# A nanobody on the helical surface of bacteriohemerythrin

The surface covered by this nanobody was a largely helical face of bacteriohemerythrin from an uncultured Thiodictyon species, where exposed leucines lay among charged side chains. All structures and outcomes described here were computed, so they are predictions of binding and not measurements.

Target sequence: MTTFFEWSDALSVGVDEIDNQHKVLLGLVNEMHEAIQARHSTSVVGGVLERLADYTQSHFAAEENLMRLLRYPGYAEHKAQHEALMLRVVEFQQKVDAGKTAIGFELMHFLKVWLTGHIMSSDQRYVECLIDVGVKAKLKQKSWAGRLRDRLPI

Starting nanobody: QVQLQESGGGLVQAGGSLRLSCAASGSTLSLNVNGWYRQAPGKEREFVAGILIDGSTNYADSVKGRFTISRDNAKNTVYLQMNSLKPEDTAVYYCAVLNLRRVLSPGPPGKPLFYWGQGTQVTVSS

A model of the two together, with the target as the first chain:
């Protein structure tokens, strides 16, 4: 009945596609938490963890590629935060593969705190850059279209 | 209904050059953010080069000094000049245009953040 990592509008960065990717991450964390709480087999728990790790890596790569496209000044610092989390996830995968699943709830609580902080601070900052680019482009498109319409009829 | 069509890929020896083109319809490239991405087998699609609306550019570290992105506004076409090619540059190259509507407006789920071309294969032999 109770969702471990519940989405709230406080987590929104203001761009639906990015919010949707974050919701997938939250869903995978919740799936992992439920599997551990229900005491599913090591194979089931390991499979969910593998999907969580794979999606996290793909999501981080997508964000980093977008930051590069935008010339986001904070790219290096943001990427370093992603690398630090991925190292921690790999360490946990190794423990689960070795049969040491007793720390699963600790990892889930760590991910919830880390993702909440990262989304509400670091992700917000890069998405502000993305939104600023979009606003400037929209203004230019309106100005360009207005100049086209203002041309003398011939 | 933005459509992007890449061309100019092919097989080239290491040290050679290729010029990729991406012709666009349904979007005015000079009023948008444009980029080139690439994907090697078994790897994530990665940023190669981008050009902003003001004409400023950015490059992945692995291609700086070798690749140049440019835009021809009259032809509504973005280019990637690739010099000093290496076997590591072997990939499918994709043209990308940012979907500004999805950046600025809430909308139905499932609309992409980028418009993508079909891709063009670049193979660099040693």
């Amino acid at each position: 009945m109770t969702t471990f990592f519940e989405w709230s509008d406080a987590l929104s960065v203001g761009v639906d596609e990015i919010d949707n990717q974050h919701k997938v991450l939250l869903g995978l964390v919740n799936e992992m938490h439920e599997a551990i709480q229900a005491r599913h087999s090591t194979s089931v728990v390991g499979g969910v963890l593998e999907r969580l790790a794979d999606y996290t890596q793909s999501h981080f790569a997508a964000e980093e590629n977008l930051m590069r496209l935008l010339r986001y000044p904070g790219y290096a610092e943001h990427k370093a935060q992603h690398e630090a989390l991925m190292l921690r996830v790999v360490e946990f995968q190794q423990k689960v593969d070795a049969g040491k699943t007793a720390i699963g709830f600790e990892l889930m609580h760590f991910l919830k705190v880390w993702l909440t902080g990262h989304i509400m601070s670091s992700d917000q900052r890069y998405v502000e850059c993305l939104i600023d680019v979009g606003v400037k482009a929209k203004l230019k498109q309106k100005s360009w279209a207005g100049r086209l319409r203002d041309r003398l009829p011939i | 209904q933005v459509q992007l069509q890449e061309s100019g890929g092919g097989l080239v020896q290491a040290g050679g050059s290729l010029r990729l083109s991406c012709a666009a319809s349904g979007s005015t490239l000079s009023l948008n953010v444009n980029g080139w991405y690439r994907q090697a087998p078994g790897k994530e699609r990665e940023f190669v080069a981008g050009i902003l609306i003001d004409g400023s550019t950015n490059y992945a570290d692995s291609v700086k000094g070798r690749f140049t992105i440019s835009r021809d506004n009259a032809k509504n076409t973005v280019y990637l000049q690739m010099n000093s090619l290496k076997p590591e540059d072997t990939a499918v190259y994709y043209c990308a245009v940012l979907n500004l509507r999805r950046v600025l407006s809430p909308g139905p789920p499932g609309k992409p953040l980028f418009y993508w071309g079909q891709g063009t294969q670049v193979t660099v032999s040693s």

Numbering runs sequentially along each chain, without an antibody scheme. At the start, the nanobody's framework and CDR2 lay along target residues N65 to R71. CDR1 reached the target's L69, K140, Q141 and W144, while CDR3 stretched from its D16 and E17, across L66, to the helix bearing L130 and K138. Each mutant was made from the working design, the best so far, and compared with it. All replacements were in the nanobody.

## The CDR3 loop

P112L was predicted to strengthen binding. The proline had made no lasting contact, and the leucine only grazed target E17, while framework Y37 lost its hydrogen bond to the backbone of target N65. These contacts hardly explained the gain, though removing a proline may have let the loop settle more comfortably. L112 entered the working design.

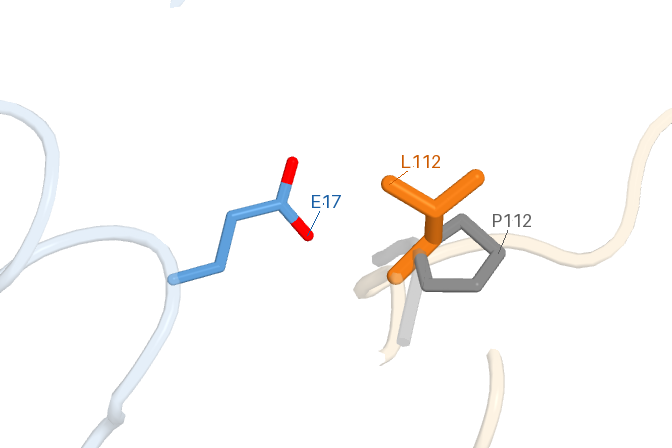
P112L near target E17, with the old side chain in gray, the new one in orange and target residues in blue. The close-ups each come from a single predicted structure, whose polar contacts are dashed; the text follows the consensus of the predictions, so the two can differ.

P108Y scored below the working design and was dropped. Neither residue held a steady contact with the target. Elsewhere, the Y37 hydrogen bond returned, but a salt bridge between nanobody D61 and target R68 disappeared. This proline may have mattered through the shape it gave the loop.

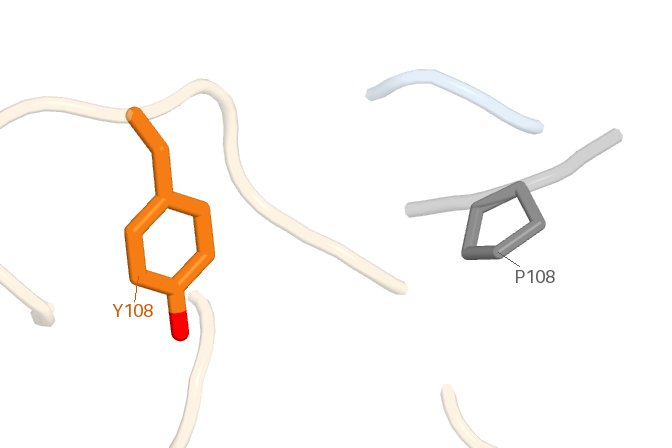
P108Y, with the old binder overlaid on the new pose and no target residue near enough to draw.

G35L/L104Q/L113Y was expected to be a much weaker binder, and it adopted a different pose. L104 had rested against target G134, V135 and K138, a patch that the polar glutamine left. L113 had lain against target E17 and hydrogen-bonded to it through the backbone, whereas the tyrosine met D16 instead. In CDR1, position 35 still only brushed target L69. The loss could not be assigned to any one replacement, and none was kept.

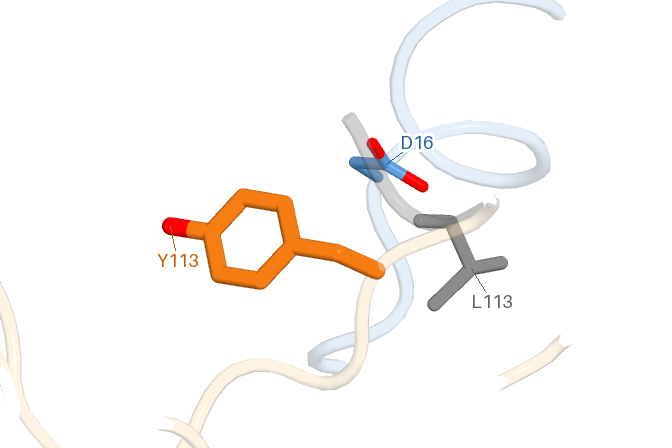
L113Y beside target D16, with the old binder overlaid on the new pose.

L104H alone had a strongly negative predicted effect and was also discarded. The histidine gave up the same patch, the pose shifted, and nanobody L98 moved from target L130 to L69. A glycine leaves room on a helix surface, and the leucine probably filled that hollow beside target V135 better than a flat, polar ring could.

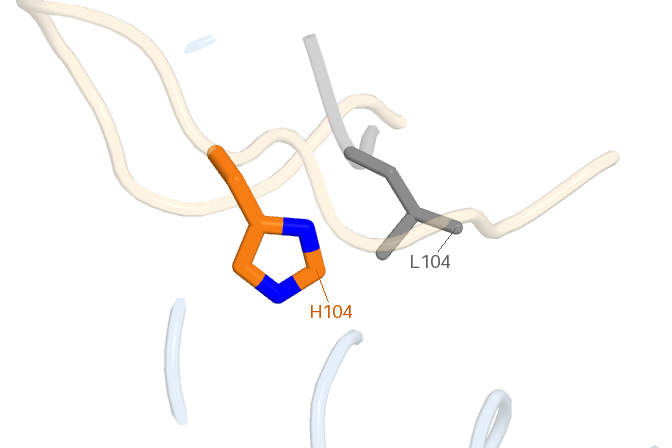
L104H, with the old binder overlaid on the new pose and no target residue within drawing range.

## Around target L66 and L69

S30E/N34S/F114M was predicted to bind better. Where S30 had made no steady contact, the glutamate hydrogen-bonded to target W144 and, through its backbone, to K140. Position 34 remained at the fringe of target L69. F114 had covered target L66 and L69, and the more flexible methionine lay against N65 and L66. The Y37 hydrogen bond re-formed, while those from nanobody L31 to target Q141 and from nanobody E44 to target S58 were lost. The new bonds at position 30 may have helped, but no mutant separated the replacements. All three were carried forward.

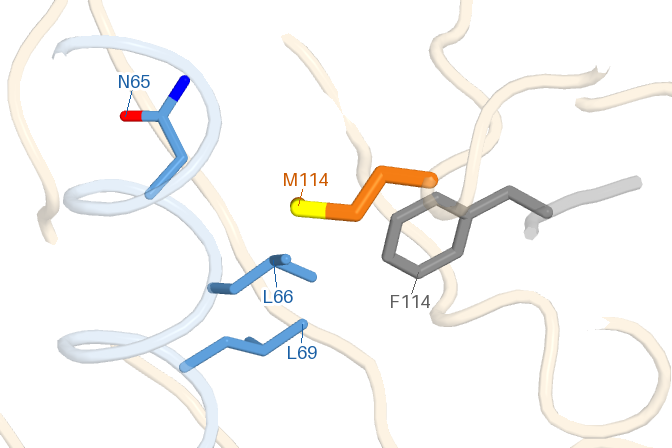
F114M among target N65, L66 and L69.

L52H, in CDR2, scored about level with the working design, so the leucine stayed. The histidine preserved the leucine's contacts with target L70 and R71 and added hydrogen bonds to R71 and the backbone of L69. Polar groups must shed water to form such bonds, a cost that may have cancelled the benefit.

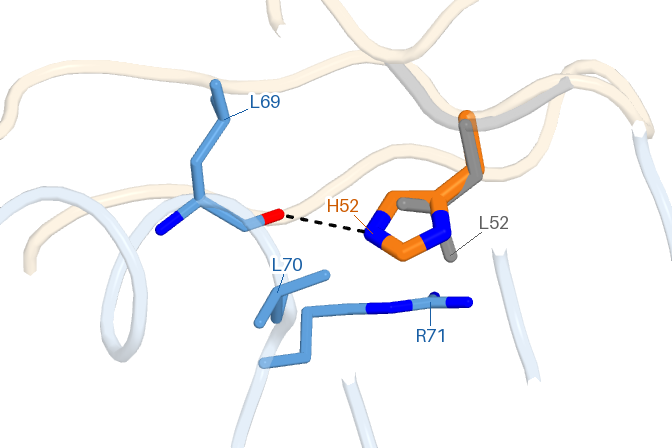
L52H next to target L69, L70 and R71.

L98I was predicted to weaken binding sharply and was not retained. The isoleucine still met target L130, as the leucine had, and also reached L66, but nanobody M114 lost its own contact with L66. Isoleucine branches closer to the backbone, so it may have crowded a closely fitted hydrophobic cluster.

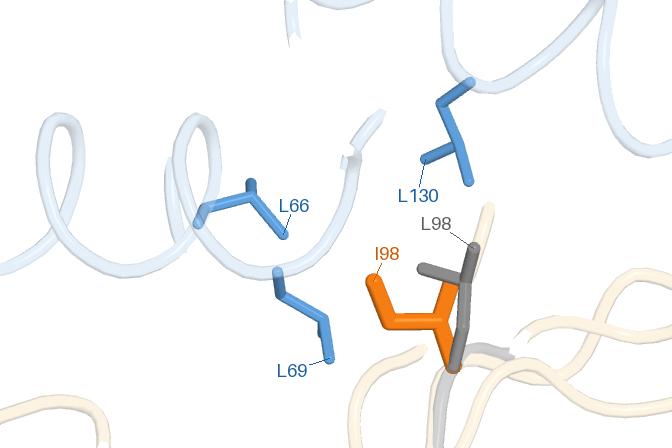
L98I with target L66, L69 and L130, the old binder overlaid on the new pose.

K111L was expected to be a weaker binder, and the lysine remained. Both side chains only skimmed target E17, but in the mutant nanobody L113 parted from target L66 and M114 from N65. Removing a positive charge near an acidic patch may have loosened this stretch of CDR3.

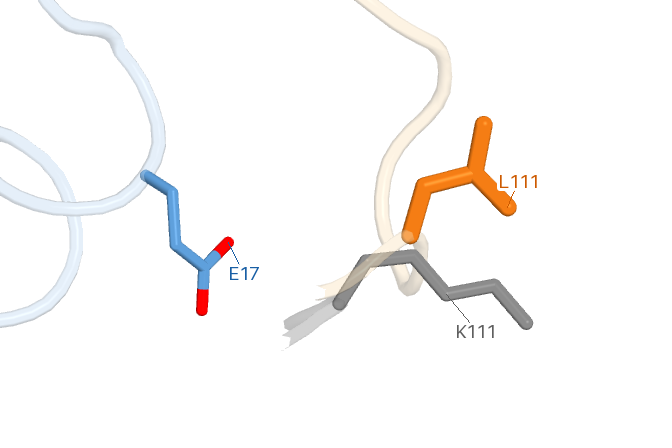
K111L near target E17.

For G35P the predicted effect was large and negative, and the glycine was kept. The proline pressed more fully against target L69, but the pose shifted. Nanobody L31 came away from target K140 and W144, and Y37 lost its hydrogen bond. Together with the earlier mutant containing G35L, this suggested that the position had little room for a bulkier residue.

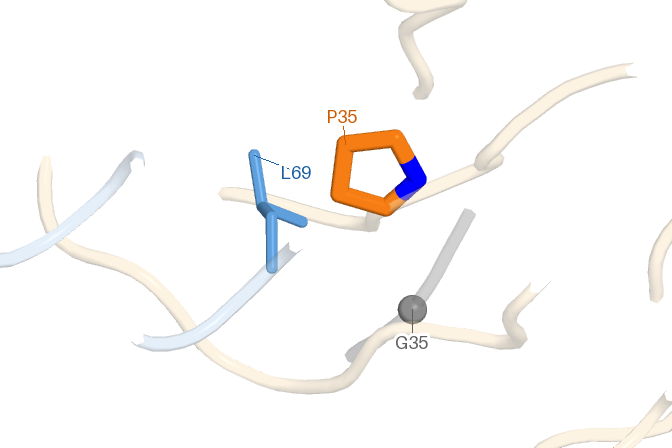
G35P beside target L69.

## The edges of the binding site

L31M/G50P/L98F scored far below the working design and was set aside. Beforehand, L31 had rested on target K140, Q141 and W144, L98 had met L130, and G50 had made no lasting contact. The mutant could not be placed reliably on the target, so its contacts offered no explanation. A proline in a strand or a bulky ring at position 98 could each have been disruptive.

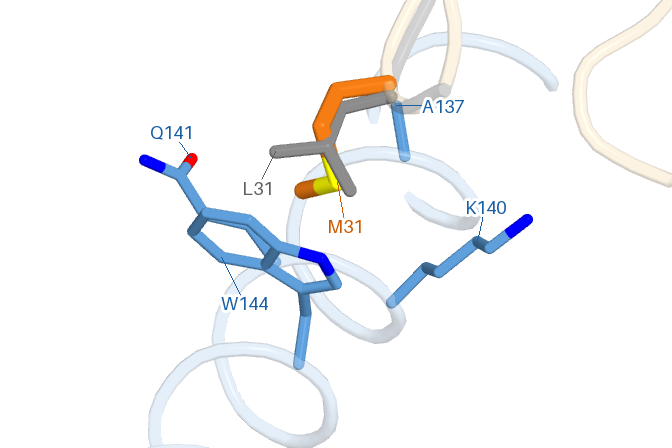
L31M overlaid on the earlier design's pose, with target A137, K140, Q141 and W144.

L104K was predicted to bind worse and was rejected. Like glutamine and histidine, lysine did not hold the patch formed by target G134, V135 and K138, and nanobody L31 also lost touch with target W144. The common thread appeared to be a polar group at a site suited to a hydrophobic one.

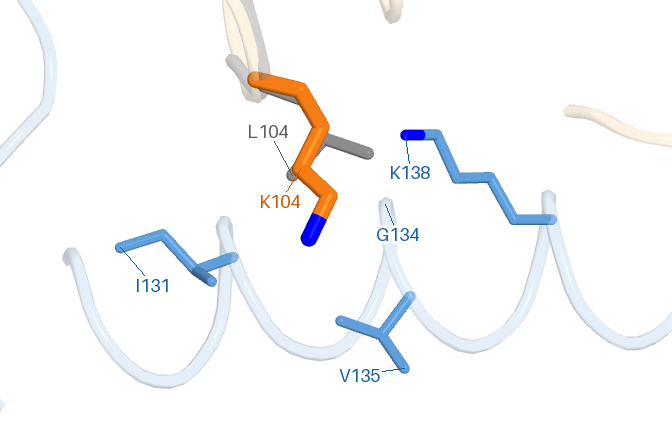
L104K with target I131, G134, V135 and K138.

G35P/G50S/R102K was expected to be a far weaker binder and went no further. P35 and S50 both lay against target L69, which the glycines had at most grazed, and the serine hydrogen-bonded to its backbone. K102 formed a salt bridge with target E17, where the arginine had only brushed V15 and E17. Yet nanobody L113 and M114 both left target L66, and M114 left N65 too. G35P had been damaging alone, so the other replacements could not be judged.

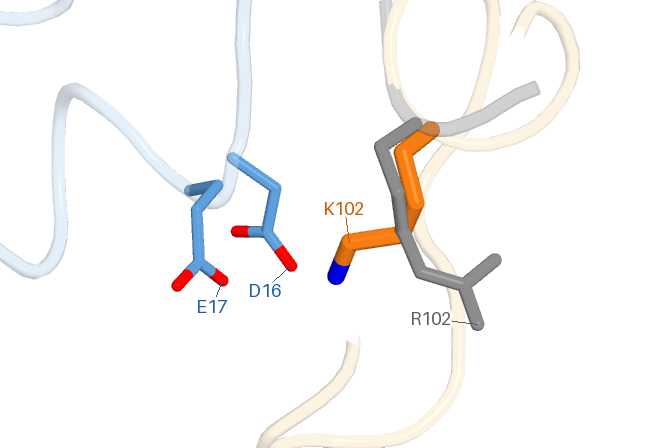
R102K near target D16 and E17.

V33S left predicted binding essentially unchanged, and the valine was retained. It had sat against target L69, whereas the smaller serine made only glancing contact with L69 and V133. The valine's contact therefore seemed to contribute little.

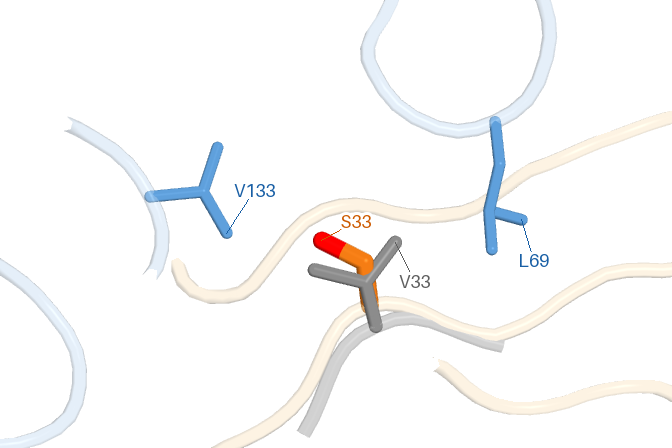
V33S with target L69 and V133.

L113I was predicted to bind much worse and was abandoned. In the working design, the leucine nestled among target V15, E17, I18 and L66. The isoleucine merely grazed D16, and nanobody L31 lost contact with target W144. Tyrosine had also ended up by D16, which suggested that this site depended on leucine's shape as well as its hydrophobicity.

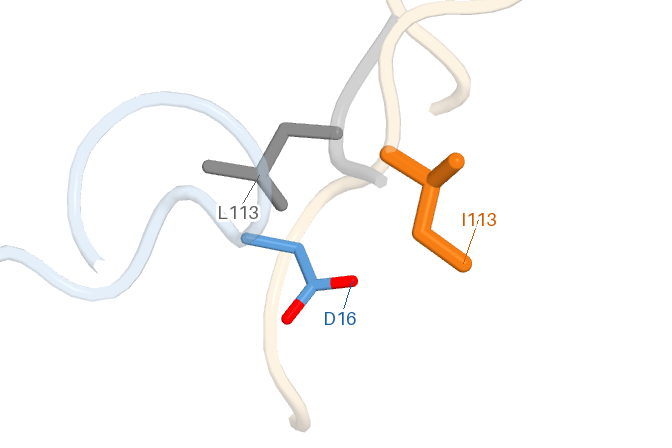
L113I near target D16, with the old binder overlaid on the new pose.

Y59P, at the end of CDR2, had a positive predicted effect and joined the working design. The tyrosine had been in slight contact with target R68, and the proline made no steady contact. Nanobody M114 left target N65, but L112 settled against target E17, I18 and Q21. The benefit was probably indirect, perhaps a small adjustment in how the nanobody sat.

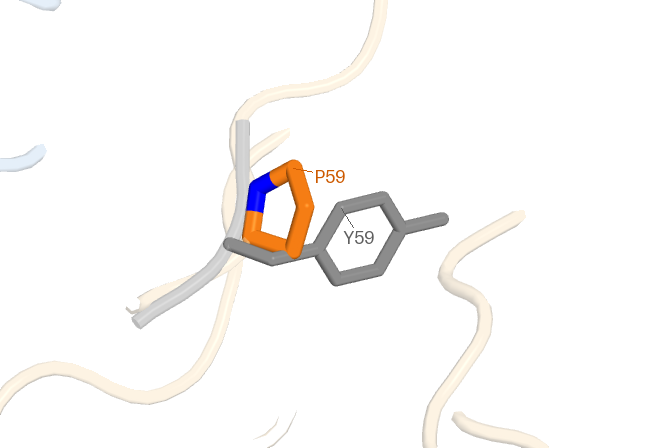
Y59P, with no target residue close enough to show.

## What the target surface favored

The best design carried S30E/N34S/Y59P/P112L/F114M. It scored far above the starting nanobody, and its interface was modelled with confidence.

Final nanobody: QVQLQESGGGLVQAGGSLRLSCAASGSTLELNVSGWYRQAPGKEREFVAGILIDGSTNPADSVKGRFTISRDNAKNTVYLQMNSLKPEDTAVYYCAVLNLRRVLSPGPPGKLLMYWGQGTQVTVSS

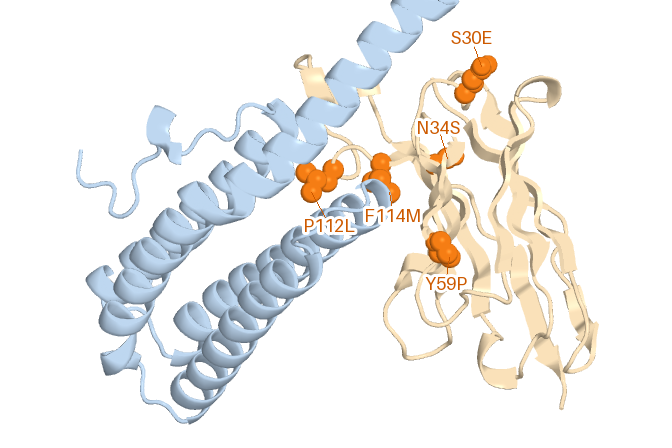
The final complex, with the target in pale blue, the nanobody in pale orange and side chains that differ from the start as orange spheres.

The predictions favored well-fitted hydrophobic side chains in CDR3: leucine at 98 against target L130, at 104 against G134 and K138, and at 113 among V15, I18 and L66. A leucine at 112 extended this cover over target I18, Q21, A62, E63 and L66, and the backbone at 110, 112 and 113 hydrogen-bonded to target E17. Nanobody M114 lay on target L66 and L69, and E30 and L31 met the helix around target K140, although their individual contributions were not isolated.

Away from the main contacts, the predictions preferred glycine at 35, proline at 59 and 108, and lysine at 111, while tolerating serine at 33 and histidine at 52. They disfavored polar residues at 104, isoleucine at 98 or 113, and proline at 35. Added hydrogen bonds or salt bridges did not guarantee stronger predicted binding, particularly when CDR3 lost its hold on target L66.